# Reading a nanobody interface on a Nostoc TOBE domain

The surface covered by this nanobody lay mainly across the strands of a TOBE domain-containing protein from Nostoc, taking in its amino terminus and nearby loops. It presented aromatic rings, small aliphatic and polar side chains, and charged groups, which the binder met with its CDR2 and CDR3 loops.

Target sequence: MNFISVTVSAVNDSGATVRLPGDATVMIPVKPKTLSVWDRATLGIRPKHLRLDRNNPSVNGEVLVVERLGKETYLYIKIAGGETIVVQTDGDNPARIHDYVPIYINGELCHLFDQKGEVIPKLMVIT

Starting nanobody sequence: QVQLVESGGGLVQAGGSLRLACIASGRTLINYAVAWFRQAPGKEREFVAAIIVKYGLTYYGESVKGRFTISRDNAKNTVYLQMNRLKPEDTAVYFCAAVKSFGQPGPFPALYDFWGQGTQVTVSS

Predicted structure:
Amino acid sequence: MNFISVTVSAVNDSGATVRLPGDATVMIPVKPKTLSVWDRATLGIRPKHLRLDRNNPSVNGEVLVVERLGKETYLYIKIAGGETIVVQTDGDNPARIHDYVPIYINGELCHLFDQKGEVIPKLMVIT
Amino acid sequence: QVQLVESGGGLVQAGGSLRLACIASGRTLINYAVAWFRQAPGKEREFVAAIIVKYGLTYYGESVKGRFTISRDNAKNTVYLQMNRLKPEDTAVYFCAAVKSFGQPGPFPALYDFWGQGTQVTVSS
């Protein structure tokens, strides 16, 4: 799982908006009960839930390592203003070391952790 | 299977430097992420820094960024923490921890399977 240091920028009934390094924002559908604007938190997302996406990028980064495992390729990417994250892609992805790539972060696939490392519950669909 | 021993702790004046070592035995660290955590009395363990040993990719806690440097020596199976411009607030027991590397090393102690016994760092004013 990737872990990205974030700050809460907005809270409402739909969840929390967090600000990443480099000032990009992501809305995460979490229960807002214990969150306040300016709280520090940690965003978690699995490598397989990140996508390279030129049309709807959340952040950009530089590819530092390409690990090719046949069916899968793992890209180690330093995001602008932030940490190095891992993106899992198809094994035939043409990305190379030093490529600058756009990354989409789907807030529905993110987890949010407080400063104690406890997961903030996601909003549940009640039917 | 991997055993970790910290060394290099001690007493230092504010503004000084120390170099901690995390020496591993039992297995090589090449396929591990190694992190340093610290714990002051009455406080929770705080993430300090981490390295993906295979690739040399480094991560730092906000409070130490720019002052501390994590590095590796694969021939000695050792990870180092160079601590510069030390402050009284850096006073803590420093622990090294390891986990088999897959993706980014996380900032939470529960993510790490192997722990050293810790080394005391005391920074006097």

Residues are numbered sequentially along each chain, not by an antibody scheme. Every structure and every effect on binding reported here was computed rather than measured. Each variant was built on the best design so far, called the reference, and compared with it. All changes were made in the binder.

## 1. I52V and Y55R

Where I52V and Y55R were made together, predicted affinity fell steeply. In the reference, both CDR2 residues lay against the target's Tyr76, and Tyr55 also touched its Val65 and hydrogen-bonded to its Glu67. The variant could not be placed reliably on the target. Valine shortens the reach and arginine removes a flat ring, but neither change could be blamed separately.

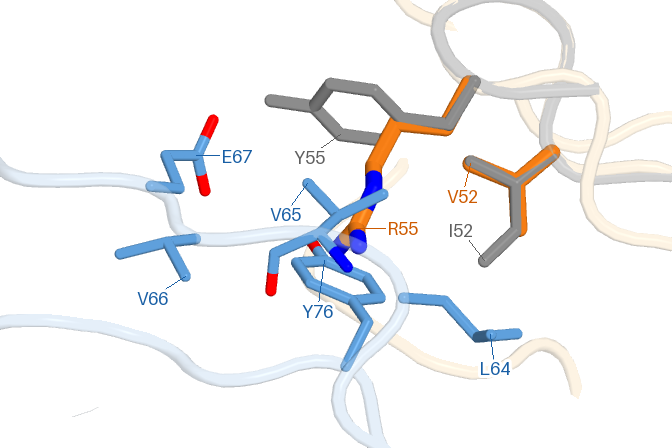
Y55R and I52V laid onto the earlier design's pose, with old side chains in gray, new ones in orange, and target residues including Val65, Glu67 and Tyr76 in blue. The close-ups each come from a single predicted structure, whose polar contacts are dashed; only those that persist from model to model count as bonds in the text.

## 2. Y55F

The Y55F variant was predicted to be a weaker binder than the reference. Phenylalanine kept the ring but lacked the hydroxyl that had bonded to the target's Glu67. That bond may have helped in this particular design, although the modelled complex was too uncertain to show what had been lost.

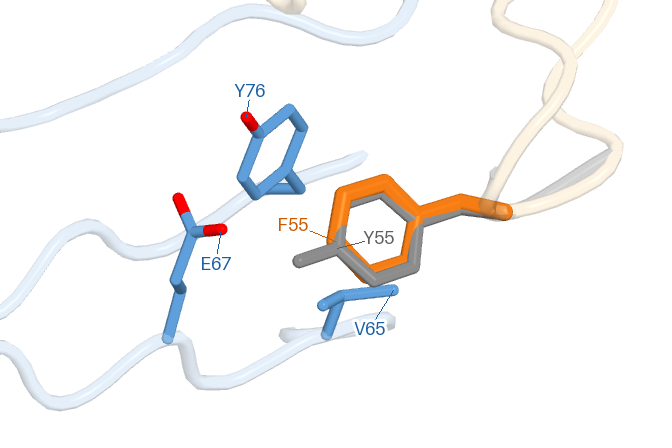
Y55F laid onto the earlier design's pose, beside target Val65, Glu67 and Tyr76.

## 3. G106L and L111Y

Against the reference, the variant with G106L and L111Y lost heavily on predicted affinity. In CDR3, Gly106 had grazed the target's Phe3, while Leu111 had rested against it. Both replacements added bulk near that ring, so crowding was plausible, but no dependable binding geometry emerged to support the idea.

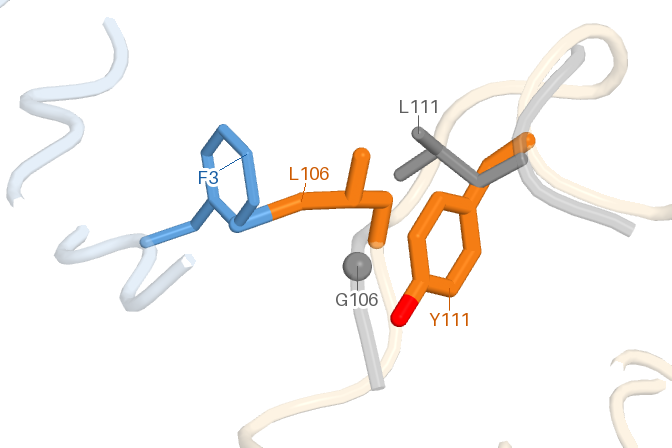
G106L and L111Y near target Phe3.

## 4. G106A

Where G106A was made alone, predicted affinity dropped sharply, and the binder's position was again unresolved. A single methyl group had been added beside the target's Phe3. Glycine can adopt backbone angles that other residues resist, so Gly106, despite its faint contact, may have been needed to shape the loop.

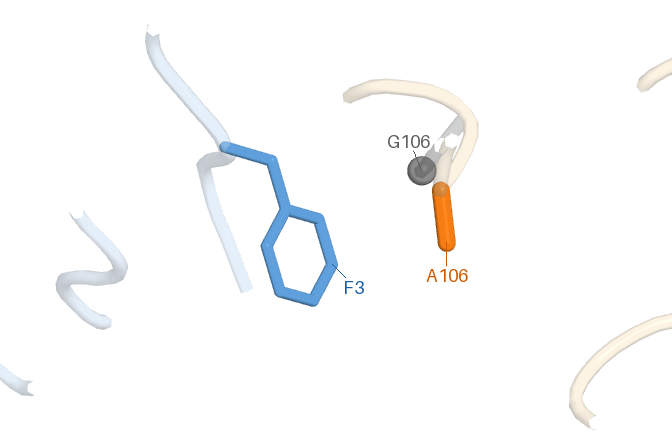
G106A beside target Phe3.

## 5. F102R

The F102R variant was predicted to be a stronger binder than the reference. Phe102 in CDR3 had packed against the target's Tyr74. Arg102 kept that contact and added a salt bridge to the target's Glu67, already the partner of the binder's Lys54. Arginine probably suited the site because it can lie along a ring while delivering a positive charge to a nearby carboxylate. The variant became the reference.

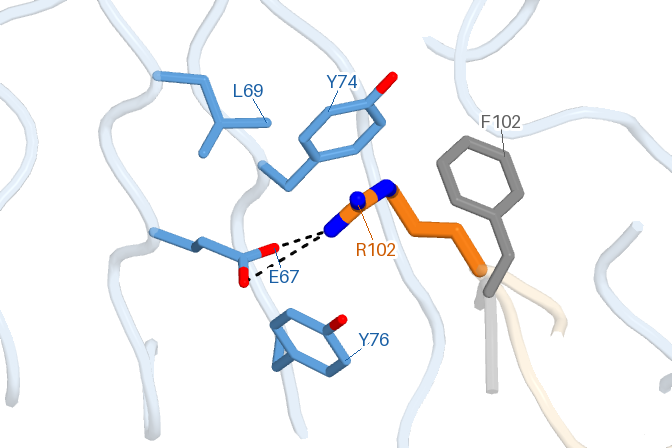
F102R among target Glu67, Leu69, Tyr74 and Tyr76.

## 6. L57I

Against the reference, the L57I variant won on predicted affinity. Leu57 in CDR2 had contacted the target's Tyr76, whereas Ile57 touched both Tyr76 and Thr84. The two side chains are equal in size, but isoleucine branches nearer the backbone, and that shape apparently fitted the strand surface better. L57I was carried forward.

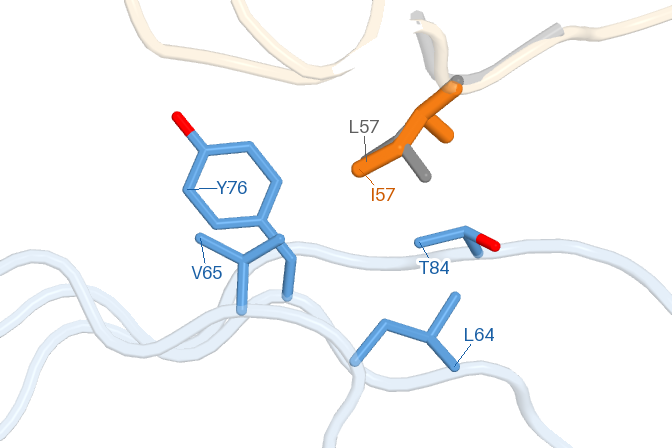
L57I with target Val65, Tyr76 and Thr84.

## 7. I57V

Where I57V was made, predicted affinity declined. Val57 still met the target's Thr84 but no longer reached Tyr76. Taken with leucine, this suggested that the position benefited from both early branching and sufficient length. Isoleucine offered both and stayed.

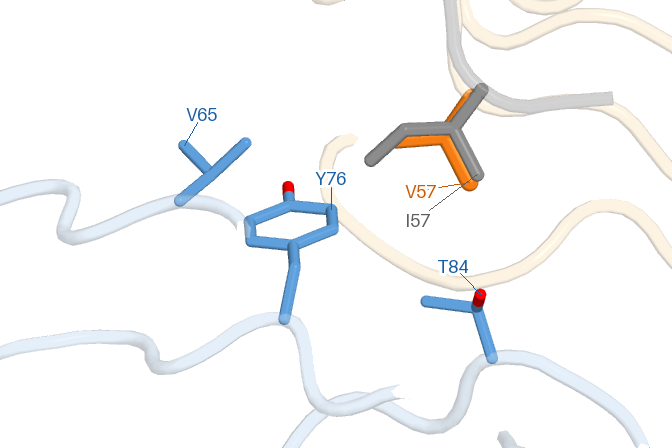
I57V near target Val65, Tyr76 and Thr84.

## 8. Y55I and Q104D

The variant with Y55I and Q104D was predicted to be a much weaker binder than the reference. Ile55 retained the target's Val65 and Tyr76 but gave up both packing and hydrogen bonding with Glu67. In CDR3, Asp104 reproduced the contacts of Gln104, lying against the target's Asn2 and Phe3 and bonding to the Phe3 backbone. The visible loss was therefore at position 55, although the new negative charge could also have been costly.

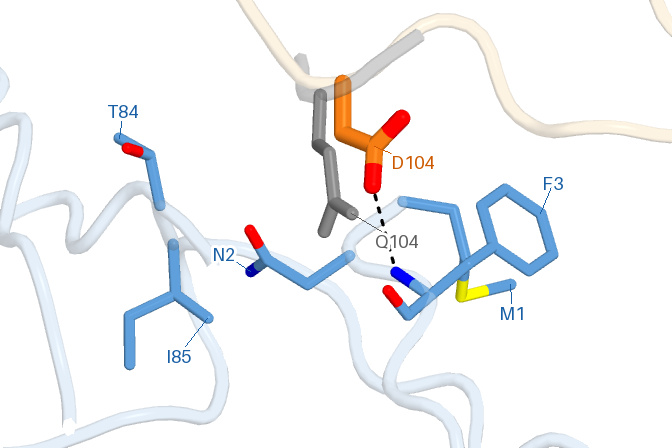
Q104D beside target Met1, Asn2 and Phe3.

## 9. Q104S and A110E

Against the reference, the variant with Q104S and A110E came out ahead on predicted affinity. Ser104 preserved the hydrogen bond to the target's Phe3 backbone and the packing on Asn2, and gained a backbone hydrogen bond with Asn2. Neither alanine nor glutamate at CDR3 position 110 made a lasting target contact.

Elsewhere, the backbone of the binder's Arg102 bonded to that of the target's Met1, and the binder's Phe108 exchanged contact with the target's Phe3 for Lys116. The smaller serine may have let the loop settle against the amino terminus, but its effect was not separated from that of Glu110. Both changes entered the reference.

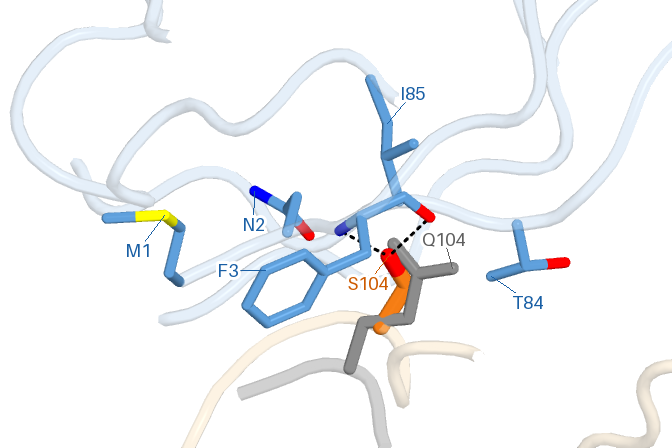
Q104S beside target Met1, Asn2 and Phe3.

## 10. G106F

Where G106F was made, predicted affinity fell a long way. Phe106 packed against the target's Phe3, which glycine had only brushed, and the binder's Phe108 regained that ring too. However, Ser104 lost its packing on the target's Asn2, and Phe108 left Lys116. As with alanine, a side chain here seemed to disturb the loop, and the added aromatic contact did not compensate.

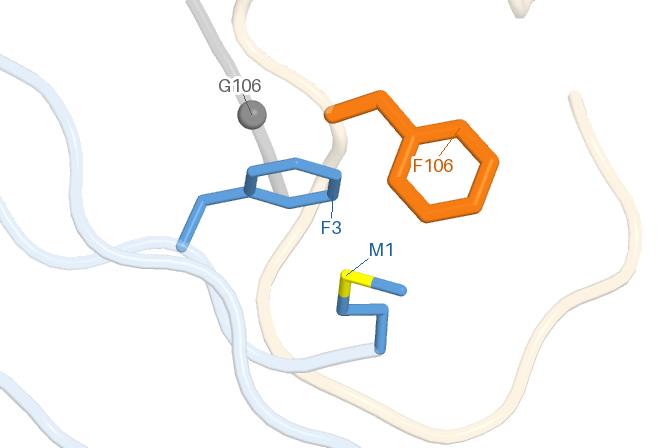
G106F near target Met1 and Phe3.

## 11. K54N and R102M

The variant with K54N and R102M was expected to bind more weakly than the reference. Asn54 in CDR2 had no persistent target contact, while Met102 kept the packing on the target's Tyr74 and the backbone bond to Met1. Both salt bridges to the target's Glu67 were gone. Their loss was the likely cause, though the share of each remained unknown.

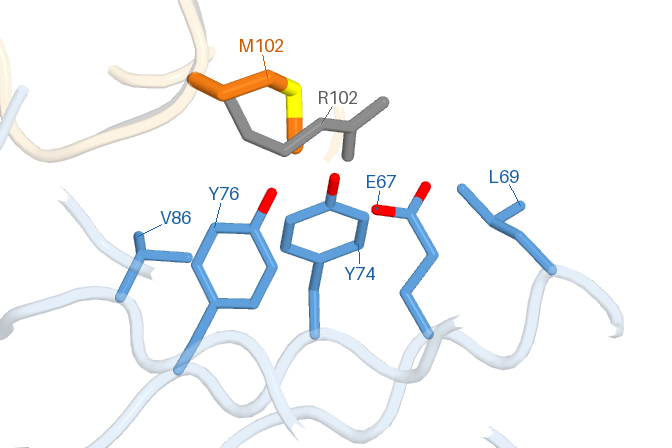
R102M among target Glu67, Leu69, Tyr74 and Tyr76.

## 12. F108N

Against the reference, the F108N variant lost on predicted affinity. Phe108 in CDR3 had spread across the target's Thr42, Phe113, Lys116 and Gly117, of which Asn108 reached only Gly117. A small polar amide was evidently a poor substitute for a broad nonpolar ring on this patch.

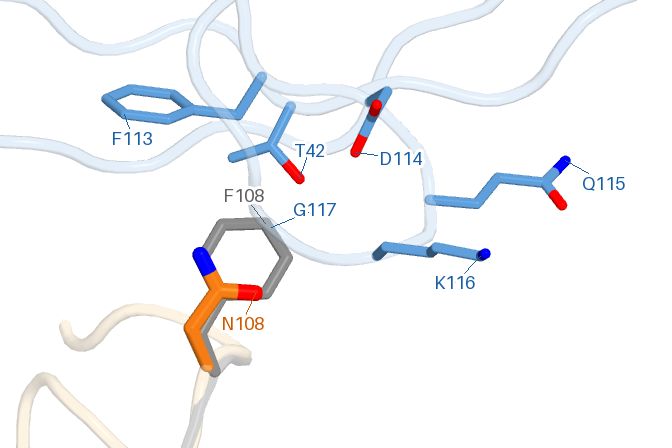
F108N with target Thr42, Phe113, Lys116 and Gly117.

## 13. P105M and F108Y

Where P105M and F108Y were combined, predicted affinity sank markedly. Pro105 in CDR3 had skimmed the target's Phe3, and Met105 only skimmed Met1 and Phe3. Tyr108 kept the target's Phe113 and Gly117, gained Phe3 and lost Lys116, and its contact with Thr42 became a hydrogen bond.

The binder's Arg102 and Ser104 lost their backbone bonds with the target's Met1 and Asn2, and its Tyr59 left Glu83. Either removing proline's constraint or accommodating the hydroxyl could have shifted the loop.

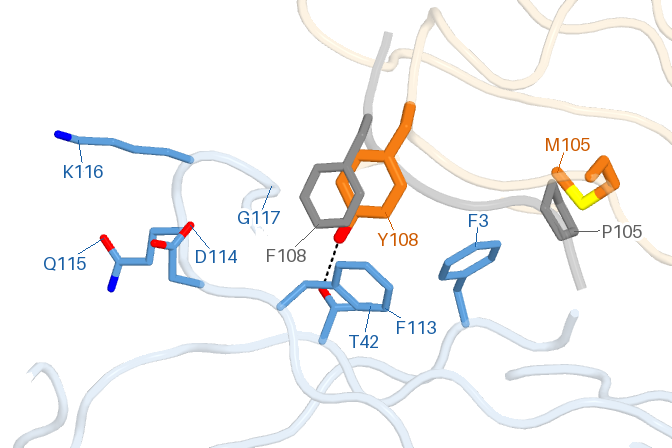
F108Y and P105M with target Phe3, Thr42, Phe113, Lys116 and Gly117.

## 14. Y59N and G103V

The variant with Y59N and G103V was predicted to be a far weaker binder than the reference. Tyr59 in CDR2 had covered the target's Glu83 and Thr84 and bonded to the Thr84 backbone; the shorter Asn59 merely grazed Glu83. Gly103 in CDR3 had lightly touched the target's Met1, Asn2, Pro47 and Val86, whereas Val103 pressed on Pro47.

The binder's Arg102 gained a backbone hydrogen bond with the target's Tyr76, and Phe108 touched Phe3 again, but the bonds with Met1 and Asn2 disappeared, as did Ser104's packing on Asn2. Both the lost ring and the added bulk may have contributed.

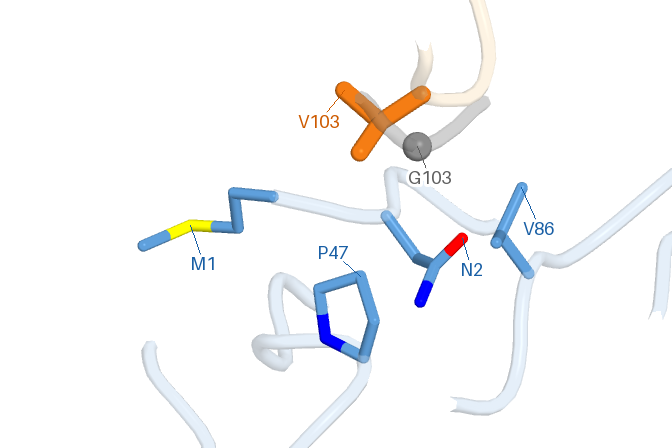
G103V among target Met1, Asn2, Pro47 and Val86.

## 15. Y55F

Against the reference, the Y55F variant roughly tied on predicted affinity. Phe55 lost the hydrogen bond to the target's Glu67 but still packed on Val65, Glu67 and Tyr76. The same change had been unfavorable in the starting design, so the hydroxyl's value seemed to depend on context. Perhaps Arg102, now also engaging Glu67, made it dispensable. Tyr55 was retained.

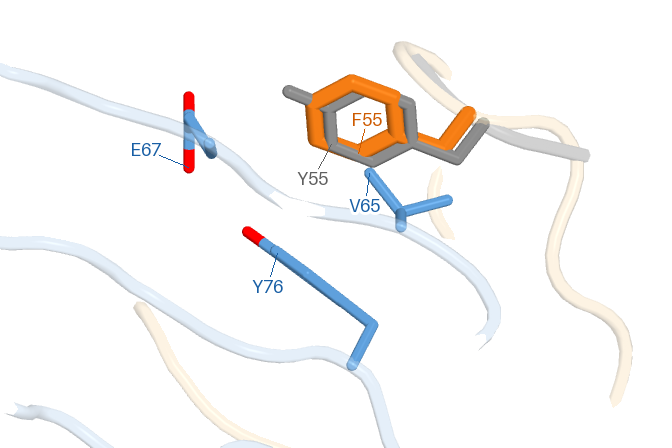
Y55F beside target Val65, Glu67 and Tyr76.

## 16. Y55M and S104R

Where Y55M and S104R were introduced, predicted affinity plunged. Methionine replaced the ring that had lain over the target's Val65, Glu67 and Tyr76, and a long, charged arginine replaced the serine nestled against Asn2 and Phe3. Either could have disrupted the fit, but without a trustworthy model of the complex, contacts offered no explanation.

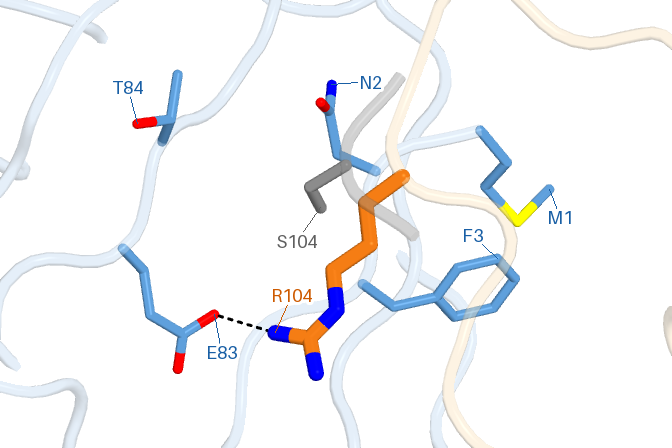
S104R near target Met1, Asn2, Phe3, Glu83 and Thr84.

## 17. G103D and G106S

The variant with G103D and G106S was predicted to bind much more weakly than the reference. Both new residues made firmer contacts than the glycines had: Asp103 packed on the target's Met1 and Pro47 and bonded to the Met1 backbone, while Ser106 packed on Phe3.

The binder's Arg102 again gained a backbone bond with the target's Tyr76, and Phe108 met Phe3. Yet Arg102 and Ser104 lost their backbone bonds with Met1 and Asn2, and the binder's Tyr59 lost Glu83. Filling the space beside the glycines seemed to have displaced more useful interactions.

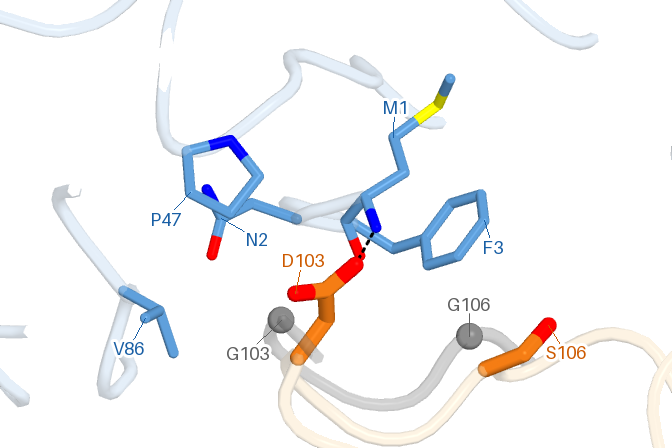
G103D and G106S with target Met1, Asn2, Phe3, Pro47 and Val86.

## The final design and the target's preferences

The best design overall was variant 9, carrying L57I, F102R, Q104S and A110E. It was predicted to bind far better than the starting nanobody, and its interface was modelled with confidence.

Final nanobody sequence: QVQLVESGGGLVQAGGSLRLACIASGRTLINYAVAWFRQAPGKEREFVAAIIVKYGITYYGESVKGRFTISRDNAKNTVYLQMNRLKPEDTAVYFCAAVKSRGSPGPFPELYDFWGQGTQVTVSS

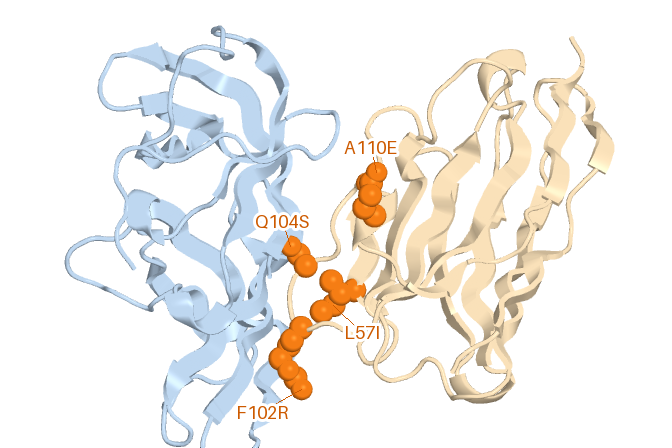
The final complex, with the target in pale blue, the binder in pale orange and side chains that differ from the start as orange spheres.

In CDR2, the predictions favored nonpolar cover for the target's Val65, Tyr76 and Thr84. Isoleucine at 57 outperformed leucine and valine. Position 55 appeared to want an aromatic ring, with an optional hydroxyl in the improved design, although nonaromatic residues were tried only alongside other changes. Ile52 and Tyr59 completed this surface, and neither was tested alone. Beside it, the target's Glu67 favored positive partners, supplied by Lys54 and by CDR3's Arg102, which also lay against Tyr74.

In the rest of CDR3, the predictions favored a close backbone fit to the target's amino terminus, with a small serine at 104, adopted together with Glu110. Leu111 covered the target's Phe3, and a broad ring at 108 suited the patch around Thr42 and Phe113. The changes to avoid were a small polar residue at 108, removal of both positive charges near Glu67, and any of the tested replacements for Gly106. Gly103 and Pro105 also seemed best left alone, on weaker evidence from paired changes. In this loop, new side-chain contacts repeatedly came with lower predicted affinity when the existing fit to the amino terminus was lost.